# A nanobody against a Halomonas DUF4123 protein

The starting design is a 124-residue nanobody (VHH) set against a DUF4123 domain-containing protein from Halomonas, possibly just one domain of it. All structures and binding outcomes here come from computation rather than experiment. Numbering is sequential along each chain, not an antibody scheme.

Target: MSSTWMMIDGKLNPQAMQSLYTQGMAEEVRPILLGTPYAPIAASGPLLARIGDDSQLHEHWRANESPALHAWCLNSSLPALSLVAHWRRRLLLQGPQGRRLWLRYADARVITRGLAHAVFPRGFWHATTSLQLAANQGACSLLPEPDWEEPSTPTMTPHFSLGEQQLALLSPLSRTQEMPT

Starting design: QVQLQESGGGLVQPGGSLRLSCAASGRTSNTFAMGWFRQAPGKGREFVASIDLYDGGLDYTDSVKGRFTISRDNAKNTMYLQMNNLKPEDTATYYCARLLDMYYRFGVEFWDHWGQGTQVTVSS

Modelled complex:
């Protein structure tokens, strides 16, 4: 059985963690960083919210407004704790020159660019059956990967690698955008 | 706001050692990471090492692995870079930097505060 979850970026939506626990917003809330060393900043990290037919969160997502600005939905066959572990394994990436890099996967614009450029590695979408990047777009079915063996550890260490070109393709910066200081 | 002050640079012969310090002052809560960067004349600023202040994870650029060690004294709010077996190609101005926001733009990191730099010169 698949459940529908909304992935929300707490940095883009500063009040989201507080709002999501309000009666009628979501059926369940799972901040990805709670239970990790990054728990003190969990409100600024990725947030999972299970949603049903009458969840108020849908209206905010449809309007592309707080607390669901640039959020996206996924259907997963994983139980909630396994889903949290799944996304913890994808938060830190092995980047070039041995650097650990944070993937802002809770931002639908990052996911859109990554899909458009085929950036995500094999197994990235394990047990995810479909996703929807905006309320005004159709859902996208994902192909199963039956030979993929998901790592069993719930660690925050990097499990996936992206090269410099793949990382540049995920960037939200325009060609005229400044580089960081 | 935070201020970062580097110290410990100098002139050293190849094979020598130096220890850089970066003292942070002001309110430093919510600092995600601290790091060292360097810039040789006519070149861009390059990453050297960093320490994640939440899980203690360390990162080093490949050219310094095994020779440089980053560490932090939480009580003194000071970060260190122990540089051993120094080579002429390590000659640069070394900057310490802070990553406040865990938001990371792919291909580009946003380090929001920088020190003024300390010169390291490795010459025979």
């Amino acid at each position: 059985m698949s459940s529908t979850w909304m992935m929300i970026d707490g940095k883009l939506n500063p009040q989201a963690m507080q709002s999501l626990y309000t009666q009628g917003m979501a059926e369940e809330v799972r901040p990805i960083l709670l239970g990790t060393p990054y728990a003190p900043i969990a409100a600024s990290g990725p947030l999972l919210a299970r949603i049903g037919d009458d969840s108020q969160l849908h209206e905010h997502w449809r309007a592309n407004e707080s607390p669901a600005l640039h959020a996206w939905c996924l259907n997963s066959s994983l139980p909630a704790l396994s889903l949290v572990a799944h996304w913890r394994r994808r938060l830190l990436l092995q980047g070039p020159q041995g650097r650990r890099l944070w993937l802002r996967y809770a931002d639908a614009r990052v996911i859109t660019r990554g899909l458009a450029h085929a950036v995500f590695p094999r197994g990235f979408w394990h047990a995810t059956t479909s996703l929807q990047l905006a309320a005004n777009q159709g859902a996208c079915s994902l192909l199963p990967e039956p030979d993929w063996e998901e790592p069993s550890t719930p660690t925050m260490t990097p499990h996936f690698s992206l090269g410099e070109q793949q990382l540049a393709l995920l960037s939200p910066l325009s060609r005229t955008q400044e580089m960081p200081t | 706001q935070v201020q970062l002050q580097e110290s410990g640079g100098g002139l050293v012969q190849p094979g020598g050692s130096l220890r850089l310090s970066c003292a942070a002052s002001g309110r430093t809560s919510n600092t995600f990471a601290m790091g060292w960067f360097r810039q040789a004349p006519g070149k861009g600023r390059e990453f050297v090492a960093s320490i994640d202040l939440y899980d203690g994870g360390l990162d080093y650029t490949d050219s310094v692995k095994g020779r440089f060690t980053i560490s932090r004294d939480n009580a003194k709010n000071t970060m260190y870079l122990q540089m051993n077996n120094l080579k002429p190609e390590d000659t640069a101005t070394y900057y310490c930097a802070r990553l406040l926001d865990m938001y990371y733009r792919f291909g580009v990191e946003f380090w929001d505060h920088w020190g003024q730099g300390t010169q390291v010169t490795v010459s025979s």

In CDR2, Asp52 and Asp55 hydrogen-bond to target Tyr38 and form salt bridges with target Arg100, while Tyr54 lies against the loop carrying target Tyr38, Pro40 and Ile41. Phe32 in CDR1 and Met102 and Phe106 in CDR3 gather around target Trp102. Mutations are always on the binder.

## The CDR3 and CDR2 contacts

With glycine in place of Asp101, predicted binding is greatly reduced. The aspartate pairs with target Lys11, and without it no reliable pose emerges. Losing that charge pair, or loosening CDR3, may be responsible. Asp101 stays.

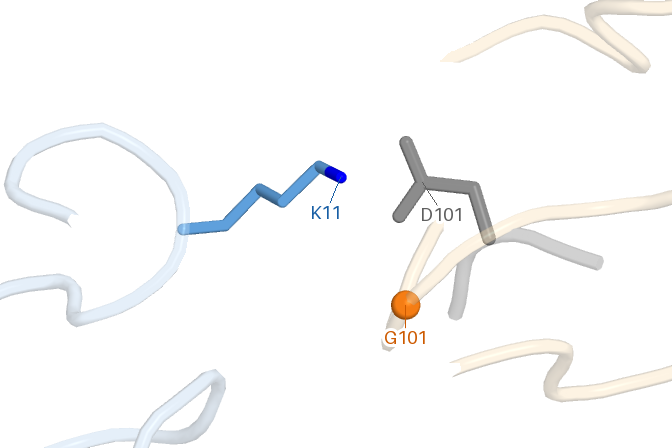
Glycine in place of Asp101 beside target Lys11, with the old side chain gray, the new one orange and target residues blue. The close-ups each come from a single predicted structure, whose polar contacts are dashed; some don't hold up in repeat predictions, and the text doesn't count them.

The next candidate has tyrosine in place of Gly57, phenylalanine in place of both Met102 and Tyr103, and aspartate in place of Phe106; predicted affinity increases. In a shifted pose, Tyr57 rests on target Arg100 and hydrogen-bonds to the backbone of target Gly98. Asp106 trades hydrophobic packing for a salt bridge with target Arg99, which suits this basic strand. Phe102 keeps contact with target Trp102, while Phe103 leaves target Arg104 and touches little. The four mutations are carried forward, sharing the credit.

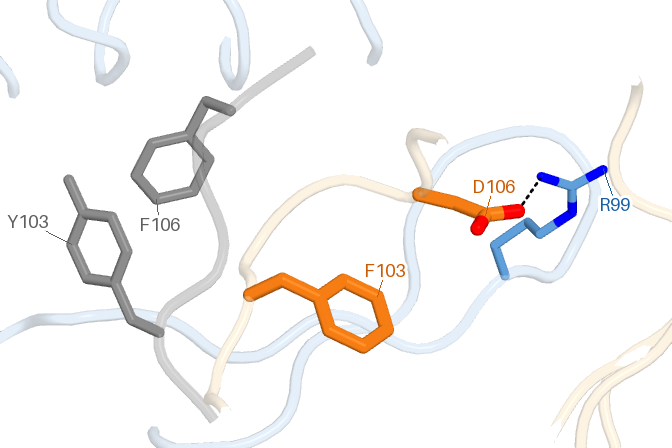
Aspartate in place of Phe106 and phenylalanine in place of Tyr103 near target Arg99, with the old binder laid onto the new pose.

For glutamine in place of Tyr54, asparagine in place of Asp55, histidine in place of Tyr104 and glycine in place of Asp106, the verdict is much poorer predicted binding. No dependable pose is found. The candidate removes the ring against target Pro40 and Ile41 and acids paired with target Arg99 and Arg100, any of which could matter. It is dropped.

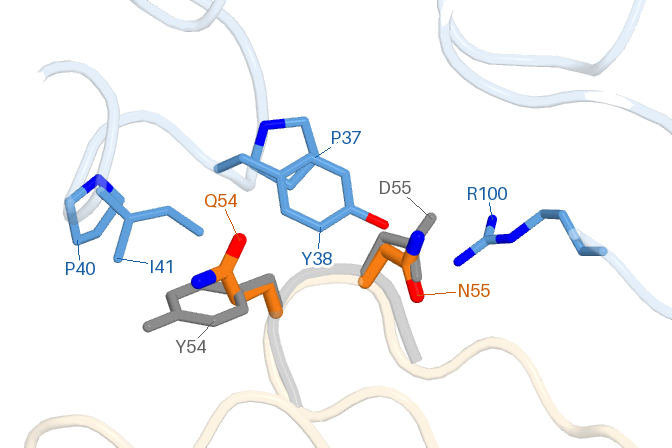
Asparagine in place of Asp55 and glutamine in place of Tyr54, laid onto the earlier pose near target Tyr38, Pro40, Ile41 and Arg100.

With glutamate in place of Tyr54, tyrosine in place of Asp101, aspartate in place of Phe103 and isoleucine in place of Tyr104, modelled binding falls sharply. The pose is unresolved and the candidate is discarded. Glutamate probably suits the largely nonpolar loop around target Pro40 poorly, and Tyr101 cannot form a salt bridge with target Lys11.

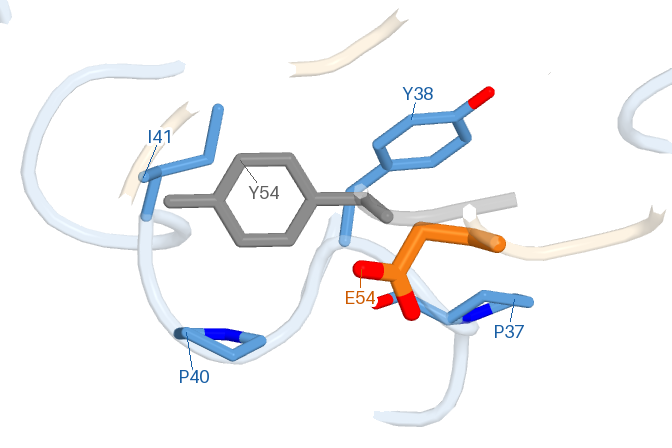
Glutamate in place of Tyr54 beside target Pro37, Tyr38, Pro40 and Ile41.

## Around target Trp102 and the neighboring helices

Another candidate has asparagine in place of Phe32 and glutamate in place of Asp59; computed affinity roughly matches the best design so far. Asn32 only grazes target Ile41, where the ring also met target Tyr38 and Trp102. Glu59 swaps a salt bridge with target Arg99 for a hydrogen bond to the target Arg100 backbone. As the pose shifts, binder Glu109 takes over from Asp106 at target Arg99, so gains may offset losses. Neither mutation is kept.

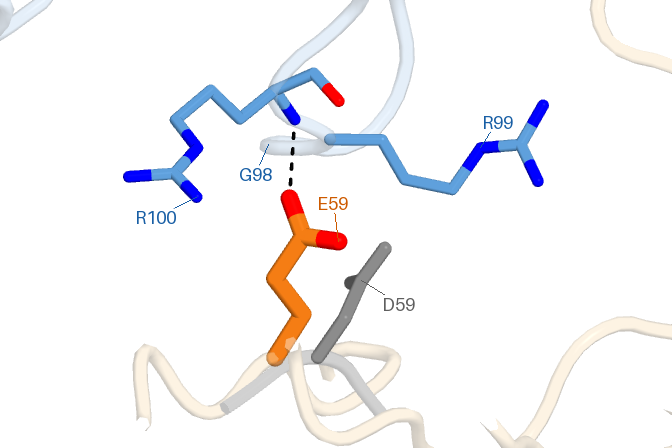
Glutamate in place of Asp59 beside target Gly98, Arg99 and Arg100.

For proline in place of Phe102 and leucine in place of Phe110, the result is improved predicted binding. Pro102 gives up target Ile41 but stays on target Trp102, and binder Phe103 moves onto target Ser44 and Gly45, though Asp106 loses its salt bridge. Position 110 has no lasting contact before or after. Proline may stiffen CDR3 usefully, but its effect is not isolated. Both mutations are retained.

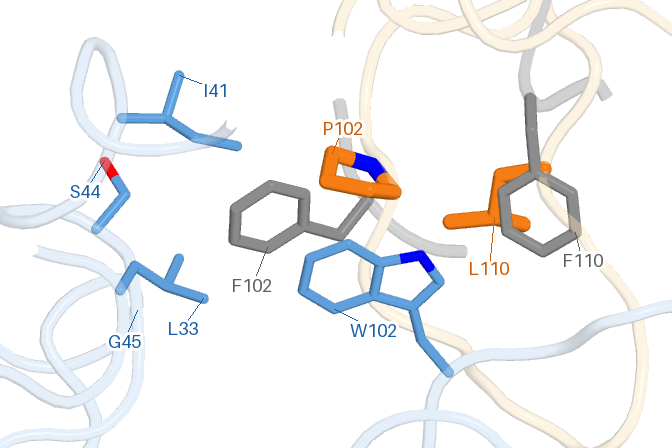
Proline in place of Phe102 and leucine in place of Phe110, with target Ile41, Ser44, Gly45 and Trp102.

With arginine in place of Tyr104 and tryptophan in place of Gly107, predicted binding is enhanced. Like the tyrosine, binder Arg104 lies against target Leu101, and its charged tip adds a salt bridge with target Glu164. Trp107 covers target Ser171 and Leu173, a surface glycine hardly reaches. The pose adjusts, with Tyr57 now bonding to the target Arg100 backbone. Both new side chains plausibly help, and this becomes the best design so far.

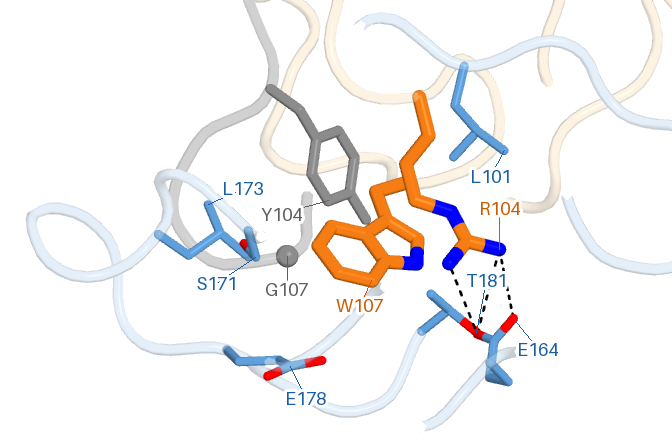
Arginine in place of Tyr104 and tryptophan in place of Gly107 near target Leu101, Glu164, Ser171 and Leu173, with the old binder laid onto the new pose.

A candidate carries glycine in place of Arg104 and asparagine in place of Asp106; predicted affinity decreases steeply. Salt bridges to target Glu164 and Arg99, both present in the best design so far, disappear. In a different pose, Gly104 makes a backbone hydrogen bond to target Arg104 and Asn106 finds no regular partner. The charges may help orient CDR3, and both stay.

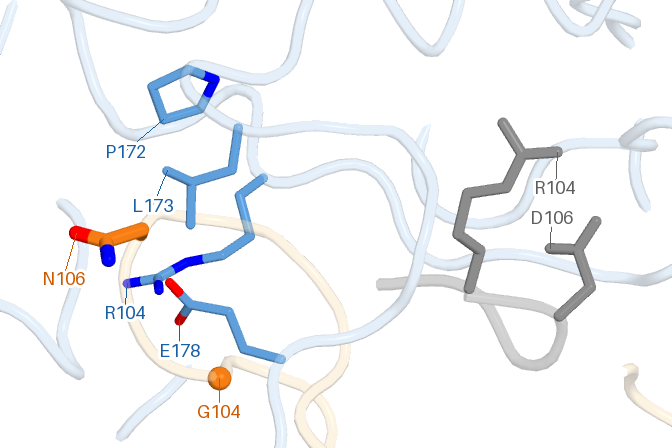
Asparagine in place of Asp106 and glycine in place of Arg104 near target Arg104, Pro172 and Leu173, with the old binder laid onto the new pose.

For tyrosine in place of Phe32, the outcome is improved modelled binding. The ring stays against target Ile41 and Trp102 but leaves target Tyr38. No hydrogen bond appears for the added hydroxyl, so the contacts do not explain the gain. Tyr32 is carried forward.

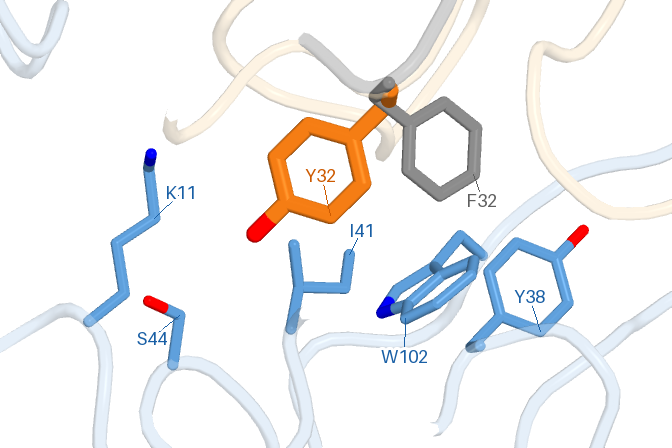
Tyrosine in place of Phe32 beside target Tyr38, Ile41 and Trp102.

## The target's arginines and C-terminal loop

With phenylalanine in place of Asp52, glutamate in place of Tyr57, tyrosine in place of Trp107 and isoleucine in place of Glu109, predicted binding is greatly reduced. No credible pose remains. Acids paired with target Arg100 and Arg175 become hydrophobic, and the rings resting on those arginines are removed or shrunk. Blame cannot be apportioned, and all four mutations are dropped.

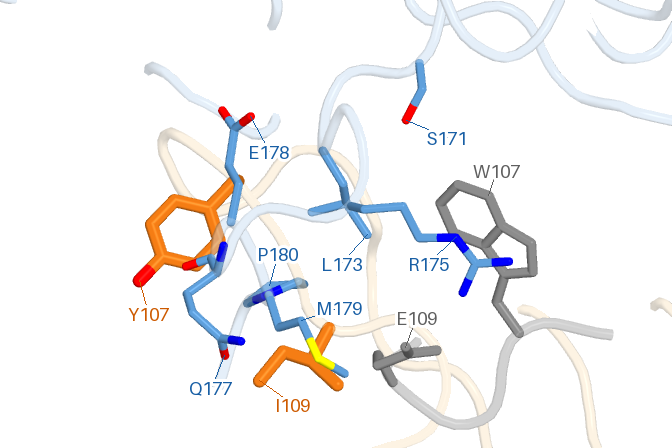
Tyrosine in place of Trp107 and isoleucine in place of Glu109, laid onto the earlier pose near target Ser171, Arg175 and Met179.

The next candidate has glutamate in place of Arg104 and aspartate in place of Leu110; computed affinity decreases. The binder adopts another pose, with Glu104 pairing with target Lys11 and Asp110 still lacking a consistent contact. Repulsion from target Glu164 may disfavor the earlier placement. Neither mutation is kept.

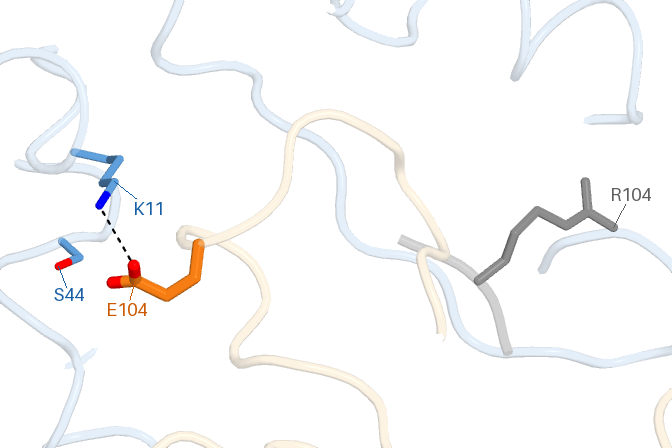
Glutamate in place of Arg104 near target Lys11 and Ser44, with the old binder laid onto the new pose.

For histidine in place of Asp55 and methionine in place of Trp107, the verdict is far poorer predicted binding. No reliable pose is obtained. Histidine lacks the negative charge that pairs with target Arg100, and methionine offers no flat face for target Ser171 and Arg175. Either loss could be responsible, and the candidate is set aside.

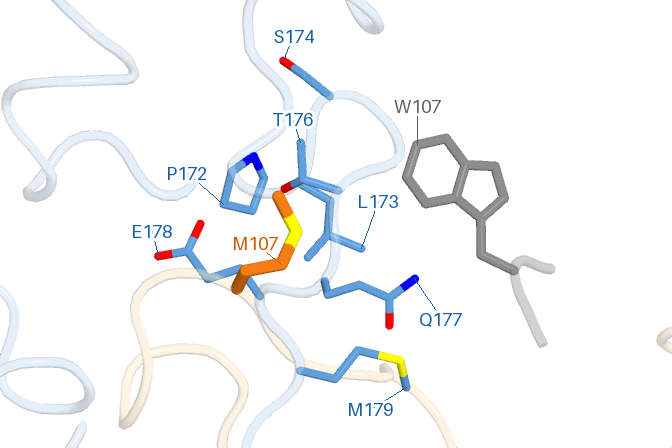
Methionine in place of Trp107, laid onto the earlier pose near target Pro172, Leu173 and Met179.

With proline in place of Tyr57, modelled binding drops sharply. The packing and hydrogen bond at target Arg100 go, and no convincing pose is found. Since the starting design docks with glycine here, proline may also distort CDR2. Tyr57 stays.

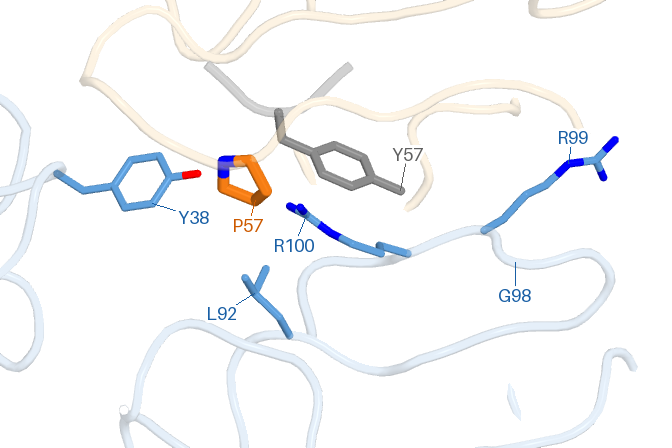
Proline in place of Tyr57 beside target Tyr38, Gly98, Arg99 and Arg100.

A candidate has lysine in place of Tyr57 and tryptophan in place of Leu110; predicted affinity is much lower. In a changed pose, Lys57 still touches target Arg100 but lacks the hydrogen bond, and Trp110 merely brushes target Arg99 and Arg100. A positive charge probably suits these arginines badly, though the bulky tryptophan may contribute. Both mutations are discarded.

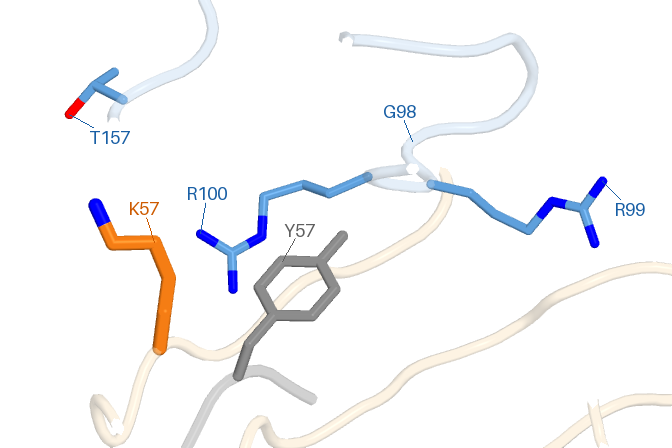
Lysine in place of Tyr57 beside target Gly98, Arg99 and Arg100.

For asparagine in place of both Arg104 and Glu109, the result is poorer predicted binding. Salt bridges with target Glu164 and Arg175 are lost and the binder sits differently, Asn104 skimming target Arg104 and Asn109 skimming target Arg100 and Trp102. Short, neutral side chains seem weak substitutes for these charges, and neither is kept.

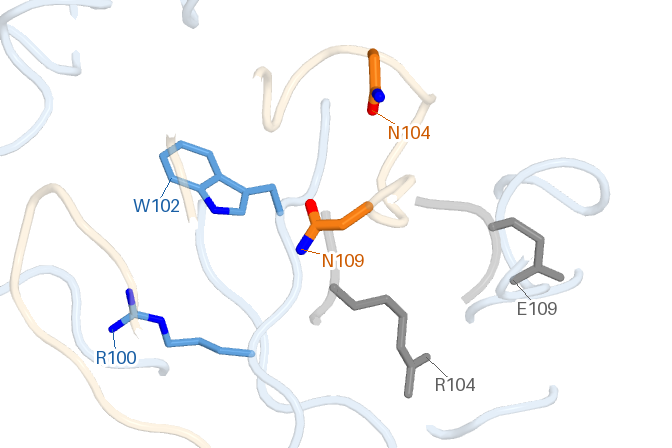
Asparagine in place of Glu109 and Arg104 near target Arg100 and Trp102, with the old binder laid onto the new pose.

## The whole interface

The best design overall is the candidate that introduces Tyr32, which also carries Tyr57, Pro102, Phe103, Arg104, Asp106, Trp107 and Leu110. It is predicted to bind far better than the start, with a confidently modelled interface.

Final design: QVQLQESGGGLVQPGGSLRLSCAASGRTSNTYAMGWFRQAPGKGREFVASIDLYDGYLDYTDSVKGRFTISRDNAKNTMYLQMNNLKPEDTATYYCARLLDPFRRDWVELWDHWGQGTQVTVSS

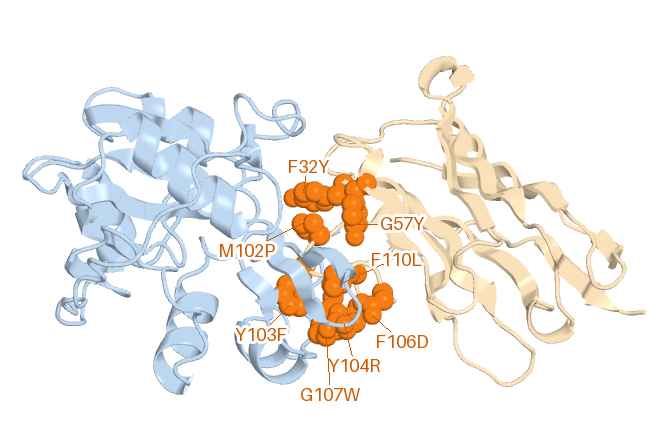
The final complex, with the target pale blue, the binder pale orange and side chains that differ from the start as orange spheres.

The predictions favor matched charges, although most were tested only in combination. Binder Asp52 and Asp55 meet target Arg100, Asp59 and Asp106 meet target Arg99, and Glu109 meets target Arg175. Binder Asp101, which starts at target Lys11, ends paired with target Arg104. A long, positive side chain at binder position 104 suits target Leu101 and Glu164.

The models also favor rings on the binder: Tyr32 and Pro102 at target Trp102, Tyr54 on the loop around target Pro40, Tyr57 on target Arg100, Phe103 against target Leu170 to Pro172, and Trp107 on target Ser171 and Arg175. The clearest things to avoid are glycine at binder position 101 and proline at 57, each harmful alone in the predictions. Combined mutations also argue against removing the paired charges, replacing Tyr54 with glutamine or glutamate, shrinking Trp107 or putting lysine at 57.